The starting design, a 93-residue minibinder, lay with its strands against a Bacillaceae N-acetyltransferase.

Target: MAEIIHGQNKFYVRDTENSPKAEITYKKDSEGNLIVDHTFVSDELRGQGIAGQLVEKVVGYAKQEGVKLTPECSYAKKYIEKNNLL

Starting binder: GRRMNLRELLEEIARRYGEDAREAAEELLDRVVGDDADVYFHDADEEFEIEDDDDTYYLLADPYKKDNNSYYQFFLMDDNGNDIGASSAKAAQ

Structure prediction before any mutation:
Amino acid sequence: MAEIIHGQNKFYVRDTENSPKAEITYKKDSEGNLIVDHTFVSDELRGQGIAGQLVEKVVGYAKQEGVKLTPECSYAKKYIEKNNLL
Amino acid sequence: GRRMNLRELLEEIARRYGEDAREAAEELLDRVVGDDADVYFHDADEEFEIEDDDDTYYLLADPYKKDNNSYYQFFLMDDNGNDIGASSAKAAQ
Repeated sequence: MAEIIHGQNKFYVRDTENSPKAEITYKKDSEGNLIVDHTFVSDELRGQGIAGQLVEKVVGYAKQEGVKLTPECSYAKKYIEKNNLL
Repeated sequence: GRRMNLRELLEEIARRYGEDAREAAEELLDRVVGDDADVYFHDADEEFEIEDDDDTYYLLADPYKKDNNSYYQFFLMDDNGNDIGASSAKAAQ
């Protein structure tokens, strides 16, 4: 199982924060709410459910912090919709 | 919405995102989706619904930038929300 690490405005999977094999990134607005703007999974990690796990991490983080989350990338939007995460 | 076949979908992806994007999407679809699948979308959508017999998939396109270059990330998702494939391509100039 791939280890997901909380970086600066992202959650990512190996090897490094600057060159990850998978990541989900967000921006914070002036109130600290999260805007999810990018989801990436390399071919190496495809088909392992990692993109969905990344979405769940950032949704969970927003709930833990008590802030709103707005998905702006198509994958995050669709995954949240299909799984009723918000 | 518009109904089309896989060939027409790939032509639309090329028109929207460029030829490298078409190749990246084709690589994903060739592994999973049969030649006779039906595709549905609206012009404003960033998702394409693909019906292949009793199976439904979604092809999702997301733009992003890295190192002063523009790219598209593609995801192929099944009807349960599972990521079953991903690819990316540099955007057309």

The binder's Tyr58, Leu60 and Met77 rested on the target helix bearing Tyr75, Lys78 and Lys82, while its Phe75 reached the target strand around Thr39. All structures and binding effects here were predicted from modelled interfaces, not measured. Mutations are always the binder's, and each contact names the binder residue first and its target partners after.

The first candidate carried E46L, K66R and S88P. Glu46 had grazed Ser74, while Lys66 and Ser88 had no steady partners. Predicted binding was stronger, making this the baseline. The backbones of Asp45 and Leu46 hydrogen-bonded to Ser74, Arg66 brushed Asn18 and Glu23, and Pro88 brushed Asp43 and Arg46. Asp62 switched toward His38 and Thr39, so a subtle reseating may have helped.

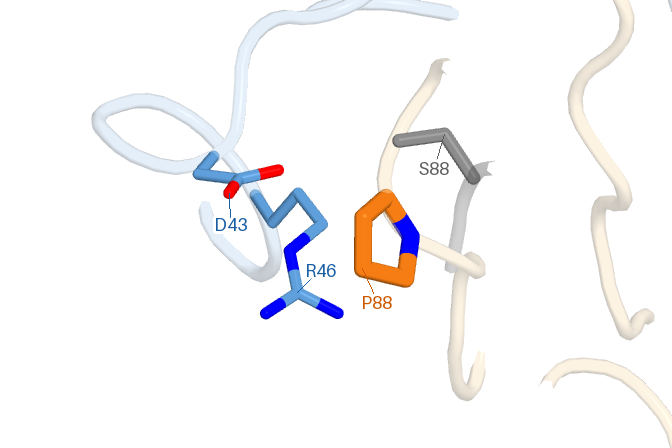
S88P near target Asp43 and Arg46, old binder overlaid on the new pose, with the old side chain gray, the new orange and target residues blue. In every panel, a dashed line is a polar contact in that particular model; only those that persist from model to model count as bonds in the text.

Next came Y58E, L60Q and F75Y. Tyr58 had lain against Lys78 and Lys82, Leu60 against Ser74, Tyr75 and Lys78, and Phe75 against Thr39, Ala51 and Tyr75. Predicted affinity fell sharply, and the binder could not be placed reliably. All three mutations added polarity, probably unwelcome on these packing surfaces.

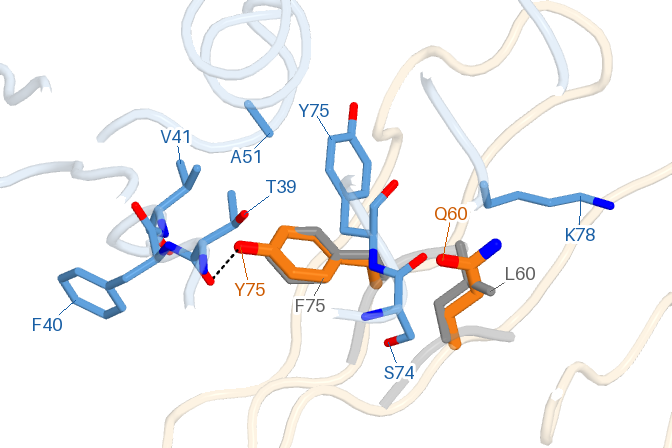
F75Y and L60Q with target Thr39, Ala51, Tyr75 and Lys78.

L60F, D79E and A86Y altered Leu60 on the target helix, Asp79, salt-bridged to Lys82, and Ala86, whose backbone bonded to Arg46. The set was predicted to diminish binding greatly. Phe60 kept the leucine's partners, but Glu79 lost the salt bridge and Tyr86 traded the backbone bond for wider packing. Those polar losses may have outweighed the added surface.

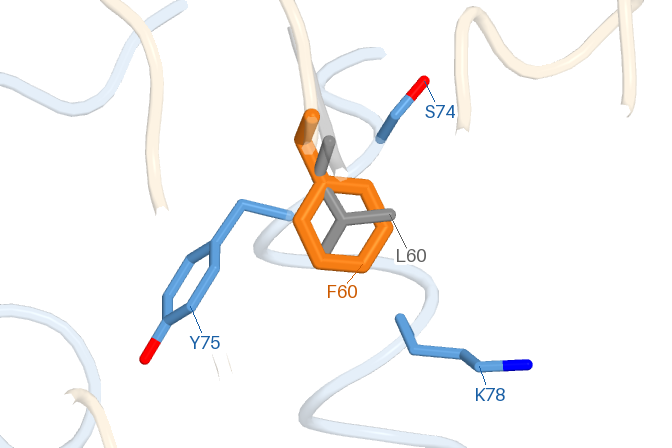
L60F beside target Ser74, Tyr75 and Lys78.

Another candidate combined E47D, M77F and A86S. Glu47 had paired with Lys78, Met77 had nestled among Tyr75, Lys78 and Tyr79, and Ala86 had touched Arg46. It was expected to be a much weaker binder. Asp47 and Ser86 kept their polar links but lost packing, while Phe77 retained the methionine's neighbours. Perhaps the rigid ring fitted less well than a flexible chain.

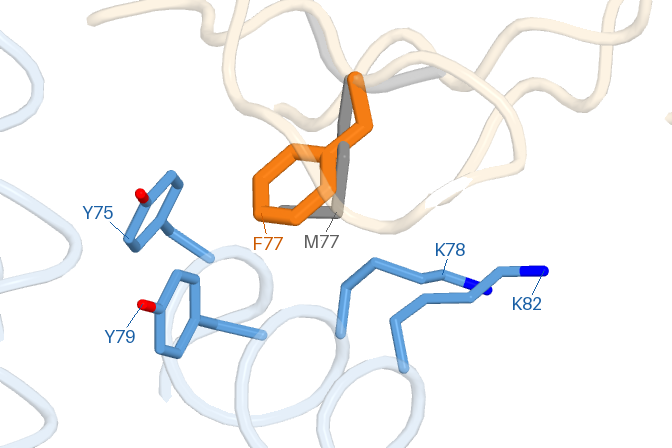
M77F among target Tyr75, Lys78, Tyr79 and Lys82.

L60F, M77R and D83E changed Leu60 and Met77, both against Tyr75 and Lys78, and Asp83, which skimmed Ala51 and Tyr75. Predicted binding was far weaker, with no dependable placement. Arginine would bring positive charge toward the target's lysines, a plausible but unisolated cause.

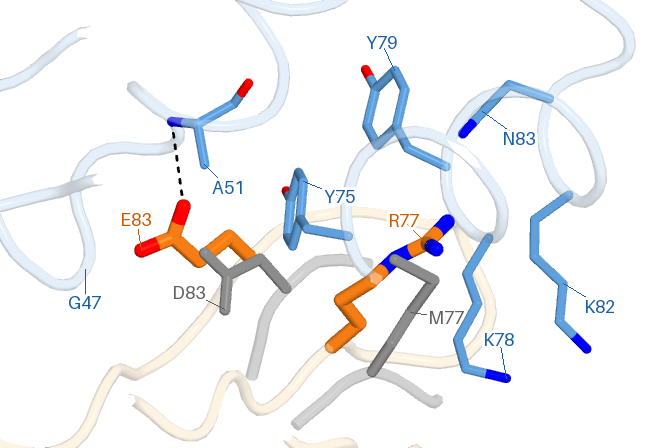
M77R and D83E near target Ala51, Tyr75, Lys78 and Lys82.

With E47D, D83W and S87Y, the starting contacts were Glu47's pairing with Lys78, Asp83's light touch on Ala51 and Tyr75, and Ser87's on Arg46. Predicted affinity dropped steeply. Trp83 spread across Thr39, Phe40, Val41, Ala51 and Tyr75, but the binder shifted, Asp45 lost Ser74 and Lys77, and Tyr87 found no steady partner. The indole may have made room by displacing the binder.

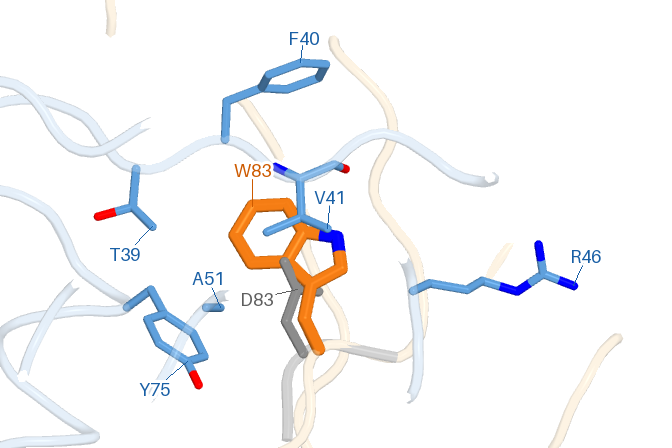
D83W with target Thr39, Phe40, Val41, Ala51 and Tyr75, old binder overlaid on the new pose.

Y58D, Y64F and G81A followed. Tyr58 had covered Lys78 and hydrogen-bonded to Lys82, Tyr64 had leaned on His38, and Gly81 had grazed Tyr79, Lys82 and Asn83. This was predicted to diminish binding severely. Phe64 added Phe40, Ala81 pressed against Tyr79 and Lys82, and Asp58 salt-bridged to Lys82. Charge pairing possibly could not replace a ring lying along the lysines' hydrocarbon stems.

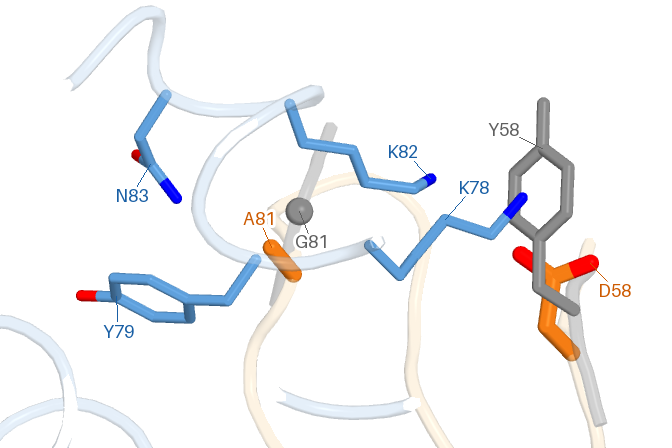
G81A and Y58D beside target Lys78, Tyr79, Lys82 and Asn83.

The next candidate bore D45E, E47L and P88D. Asp45 had held Ser74 and Lys77, Glu47 had paired with Lys78, and Pro88 had brushed Asp43 and Arg46. Predicted binding was much weaker. Glu45 sat near the like-charged Glu81, Leu47 touched Lys78 without a charge to offer, and Asp88 only grazed Phe40. Exchanging salt bridges for repulsion probably hurt.

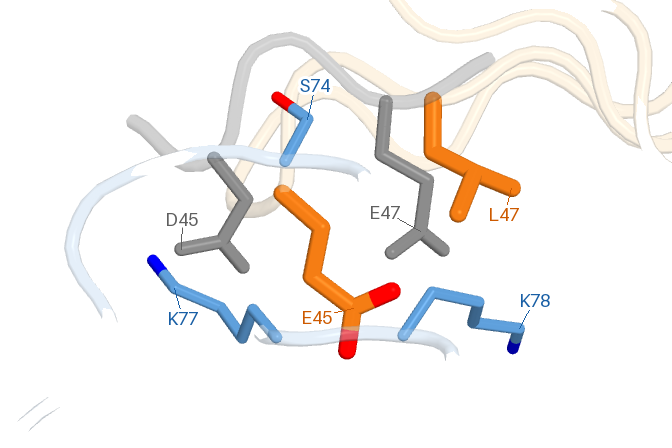
D45E and E47L near target Ser74, Lys77 and Lys78.

A24T, L60F and D62E were then tried together. Ala24 had no steady contact, Leu60 lay on the target helix, and Asp62 bonded to His38 and the Thr39 backbone. Predicted affinity rose, and this became the baseline. Thr24 stayed uninvolved, Phe60 kept the same partners, and Glu62 hydrogen-bonded to the backbone of Ser74 and Tyr75. A carboxylate suits the free amides at a helix's start, and glutamate's reach may have helped. Phe60 had also appeared in two losing candidates, so its share was unclear.

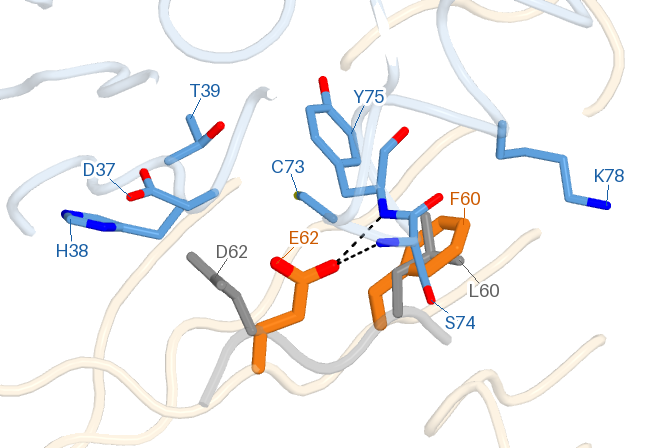
L60F and D62E with target His38, Thr39, Ser74, Tyr75 and Lys78.

Of the residues replaced in Y40E, A86D and A92P, only Ala86 had steady contacts, touching Val41 and bonding backbone to backbone with Arg46. The trio was predicted to boost binding and was carried forward as the baseline. Asp86 lay against Val41 and Arg46 and hydrogen-bonded to the Gly47 backbone, while Asp83 gained a bond to Tyr75. Better anchoring to the target loop seemed the likeliest reason, as Glu40 and Pro92 made no steady contact.

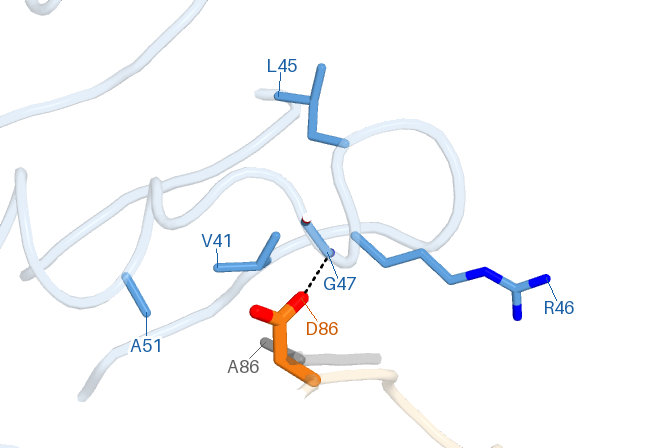
A86D beside target Val41, Arg46 and Gly47.

E62F, R66K and D79N removed Glu62 from the Ser74 and Tyr75 backbone, Arg66 from Ser19 and Pro20, and Asp79 from its salt bridge with Lys82. The result was expected to be a far weaker binder. Phe62 touched His38, Thr39 and Cys73, Lys66 had no steady partner, and Asn79 kept a neutral hydrogen bond to Lys82. Weakening several polar anchors at once probably explained it.

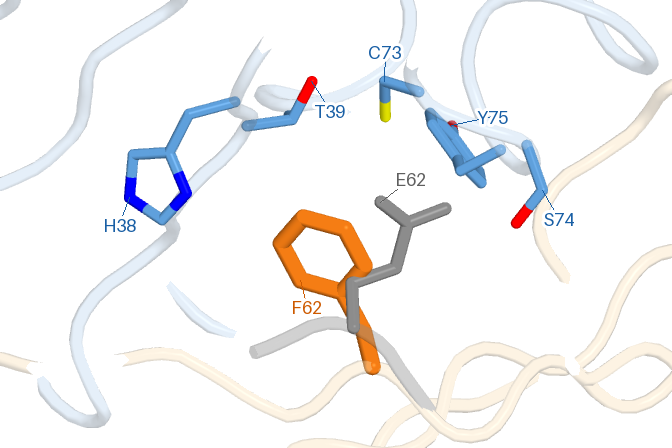
E62F among target His38, Thr39, Cys73, Ser74 and Tyr75.

Then came R66Y, M77S and S87N. Arg66 had bonded to the Pro20 backbone, Met77 had sat among Tyr75, Lys78 and Tyr79, and Ser87 had bonded to Asp43. Predicted affinity plunged, and no trustworthy complex emerged. Serine may have left a hollow where methionine had been.

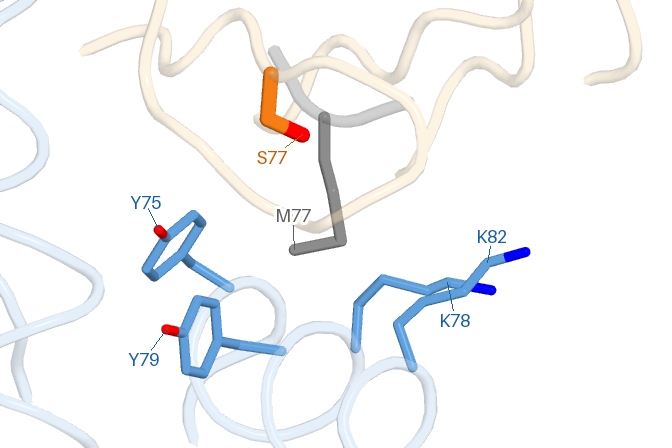
M77S with target Tyr75, Lys78, Tyr79 and Lys82.

E62R, R66E and S87G replaced Glu62 at the start of the target helix, Arg66 at Pro20 and Ser87 at Asp43. Predicted binding was drastically weaker and the placement uncertain. Arginine cannot accept hydrogen bonds from backbone amides as glutamate does, though the other mutations may have mattered too.

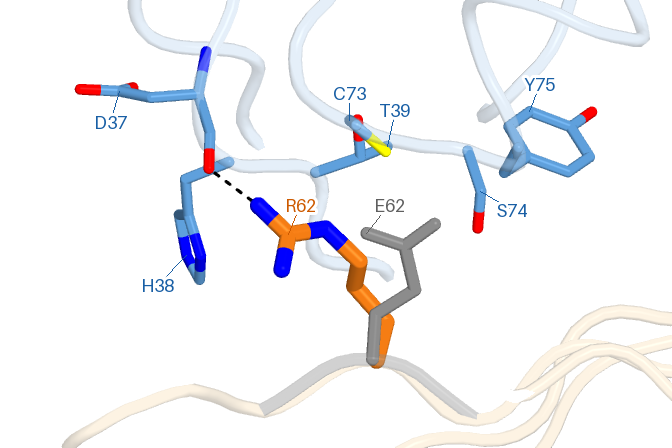
E62R near target Cys73, Ser74 and Tyr75.

In D45Y, Y64N and D83W, the outgoing Asp45 had bonded through its backbone to Ser74, Tyr64 had contacted Glu23, His38 and Phe40, and Asp83 had bonded to Gly52 and Tyr75. These mutations were predicted to diminish binding heavily, leaving the docking unresolved. Tryptophan at binder position 83 again accompanied a loss, hinting that bulk fitted poorly there.

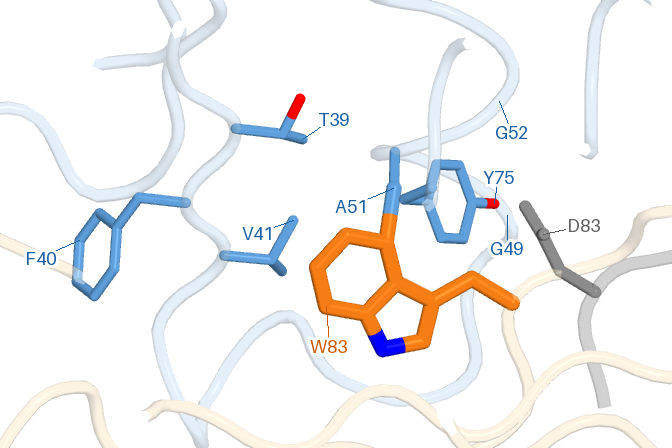
D83W near target Phe40, Ala51, Gly52 and Tyr75.

P63H, Y64K and F75Y involved Pro63, backbone-bonded to His38, Tyr64, bonded to Glu23, and Phe75, seated against Thr39, Ala51 and Tyr75. The candidate was expected to be a much weaker binder and had no reliable position. Both candidates with F75Y had now lost, suggesting, without proving, that the pocket disfavored a hydroxyl.

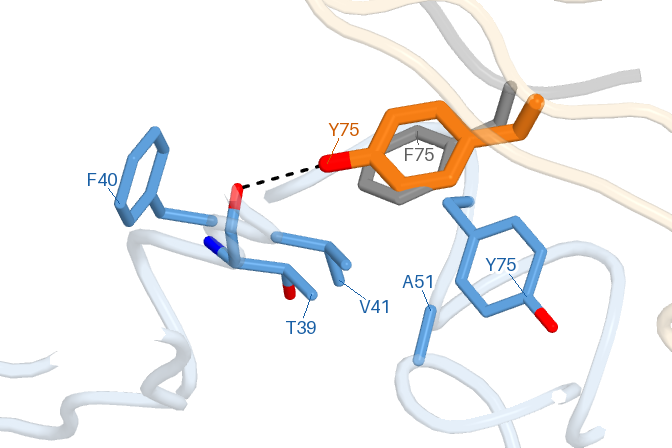
F75Y among target Thr39, Phe40, Val41, Ala51 and Tyr75.

Y64F, Q73Y and D79Q changed Tyr64, with its bond to Glu23, Gln73, which lay on Phe40 and bonded to the Val41 backbone, and Asp79, paired with Lys82. Predicted affinity fell a long way, without a credible docking. Losing the hydroxyl, amide and charge behind those links was the probable cost.

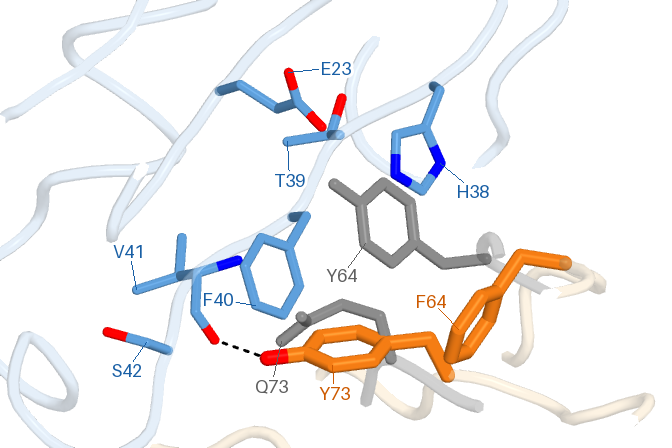
Q73Y and Y64F beside target Glu23, His38, Phe40 and Val41.

The best design carried E46L, K66R, S88P, A24T, L60F, D62E, Y40E, A86D and A92P. Its interface was confidently modelled, and its predicted binding was far stronger than the starting design's.

Final binder: GRRMNLRELLEEIARRYGEDARETAEELLDRVVGDDADVEFHDADLEFEIEDDDDTYYLFAEPYKRDNNSYYQFFLMDDNGNDIGDSPAKAPQ

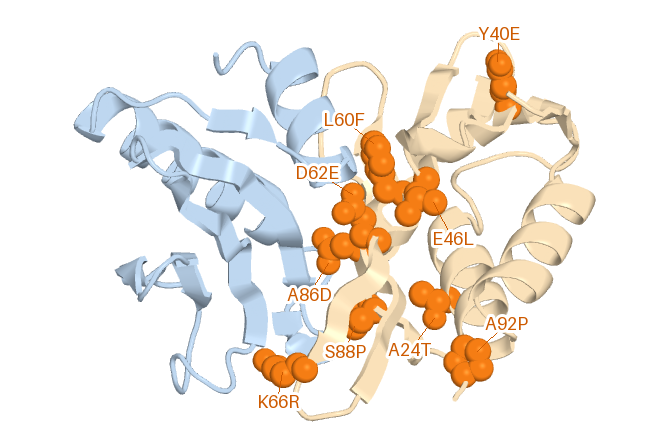
The whole final complex, target pale blue and binder pale orange, with side chains that differ from the start as orange spheres.

Mutations always came in threes, so individual preferences remain inferences. Against the target's Tyr75 helix and neighbouring strand, the predictions favor a packed core of binder Tyr58, Phe60, Met77 and Phe75. They favor acids around it: Glu62 for the target's Ser74 and Tyr75 backbone, Glu47 and Asp79 for its Lys78 and Lys82, Asp83 for its Gly52 and Tyr75, and Asp86 for its Arg46 and Gly47. At the rim, they favor hydrogen bonding from binder Tyr64, Arg66, Gln73 and Ser87 to target Glu23, Pro20, Val41 and Asp43, respectively. They disfavor charged or polar replacements in the core, bulky rings at binder positions 83 and 86, and giving up the acids that face the target's lysines and helix backbone.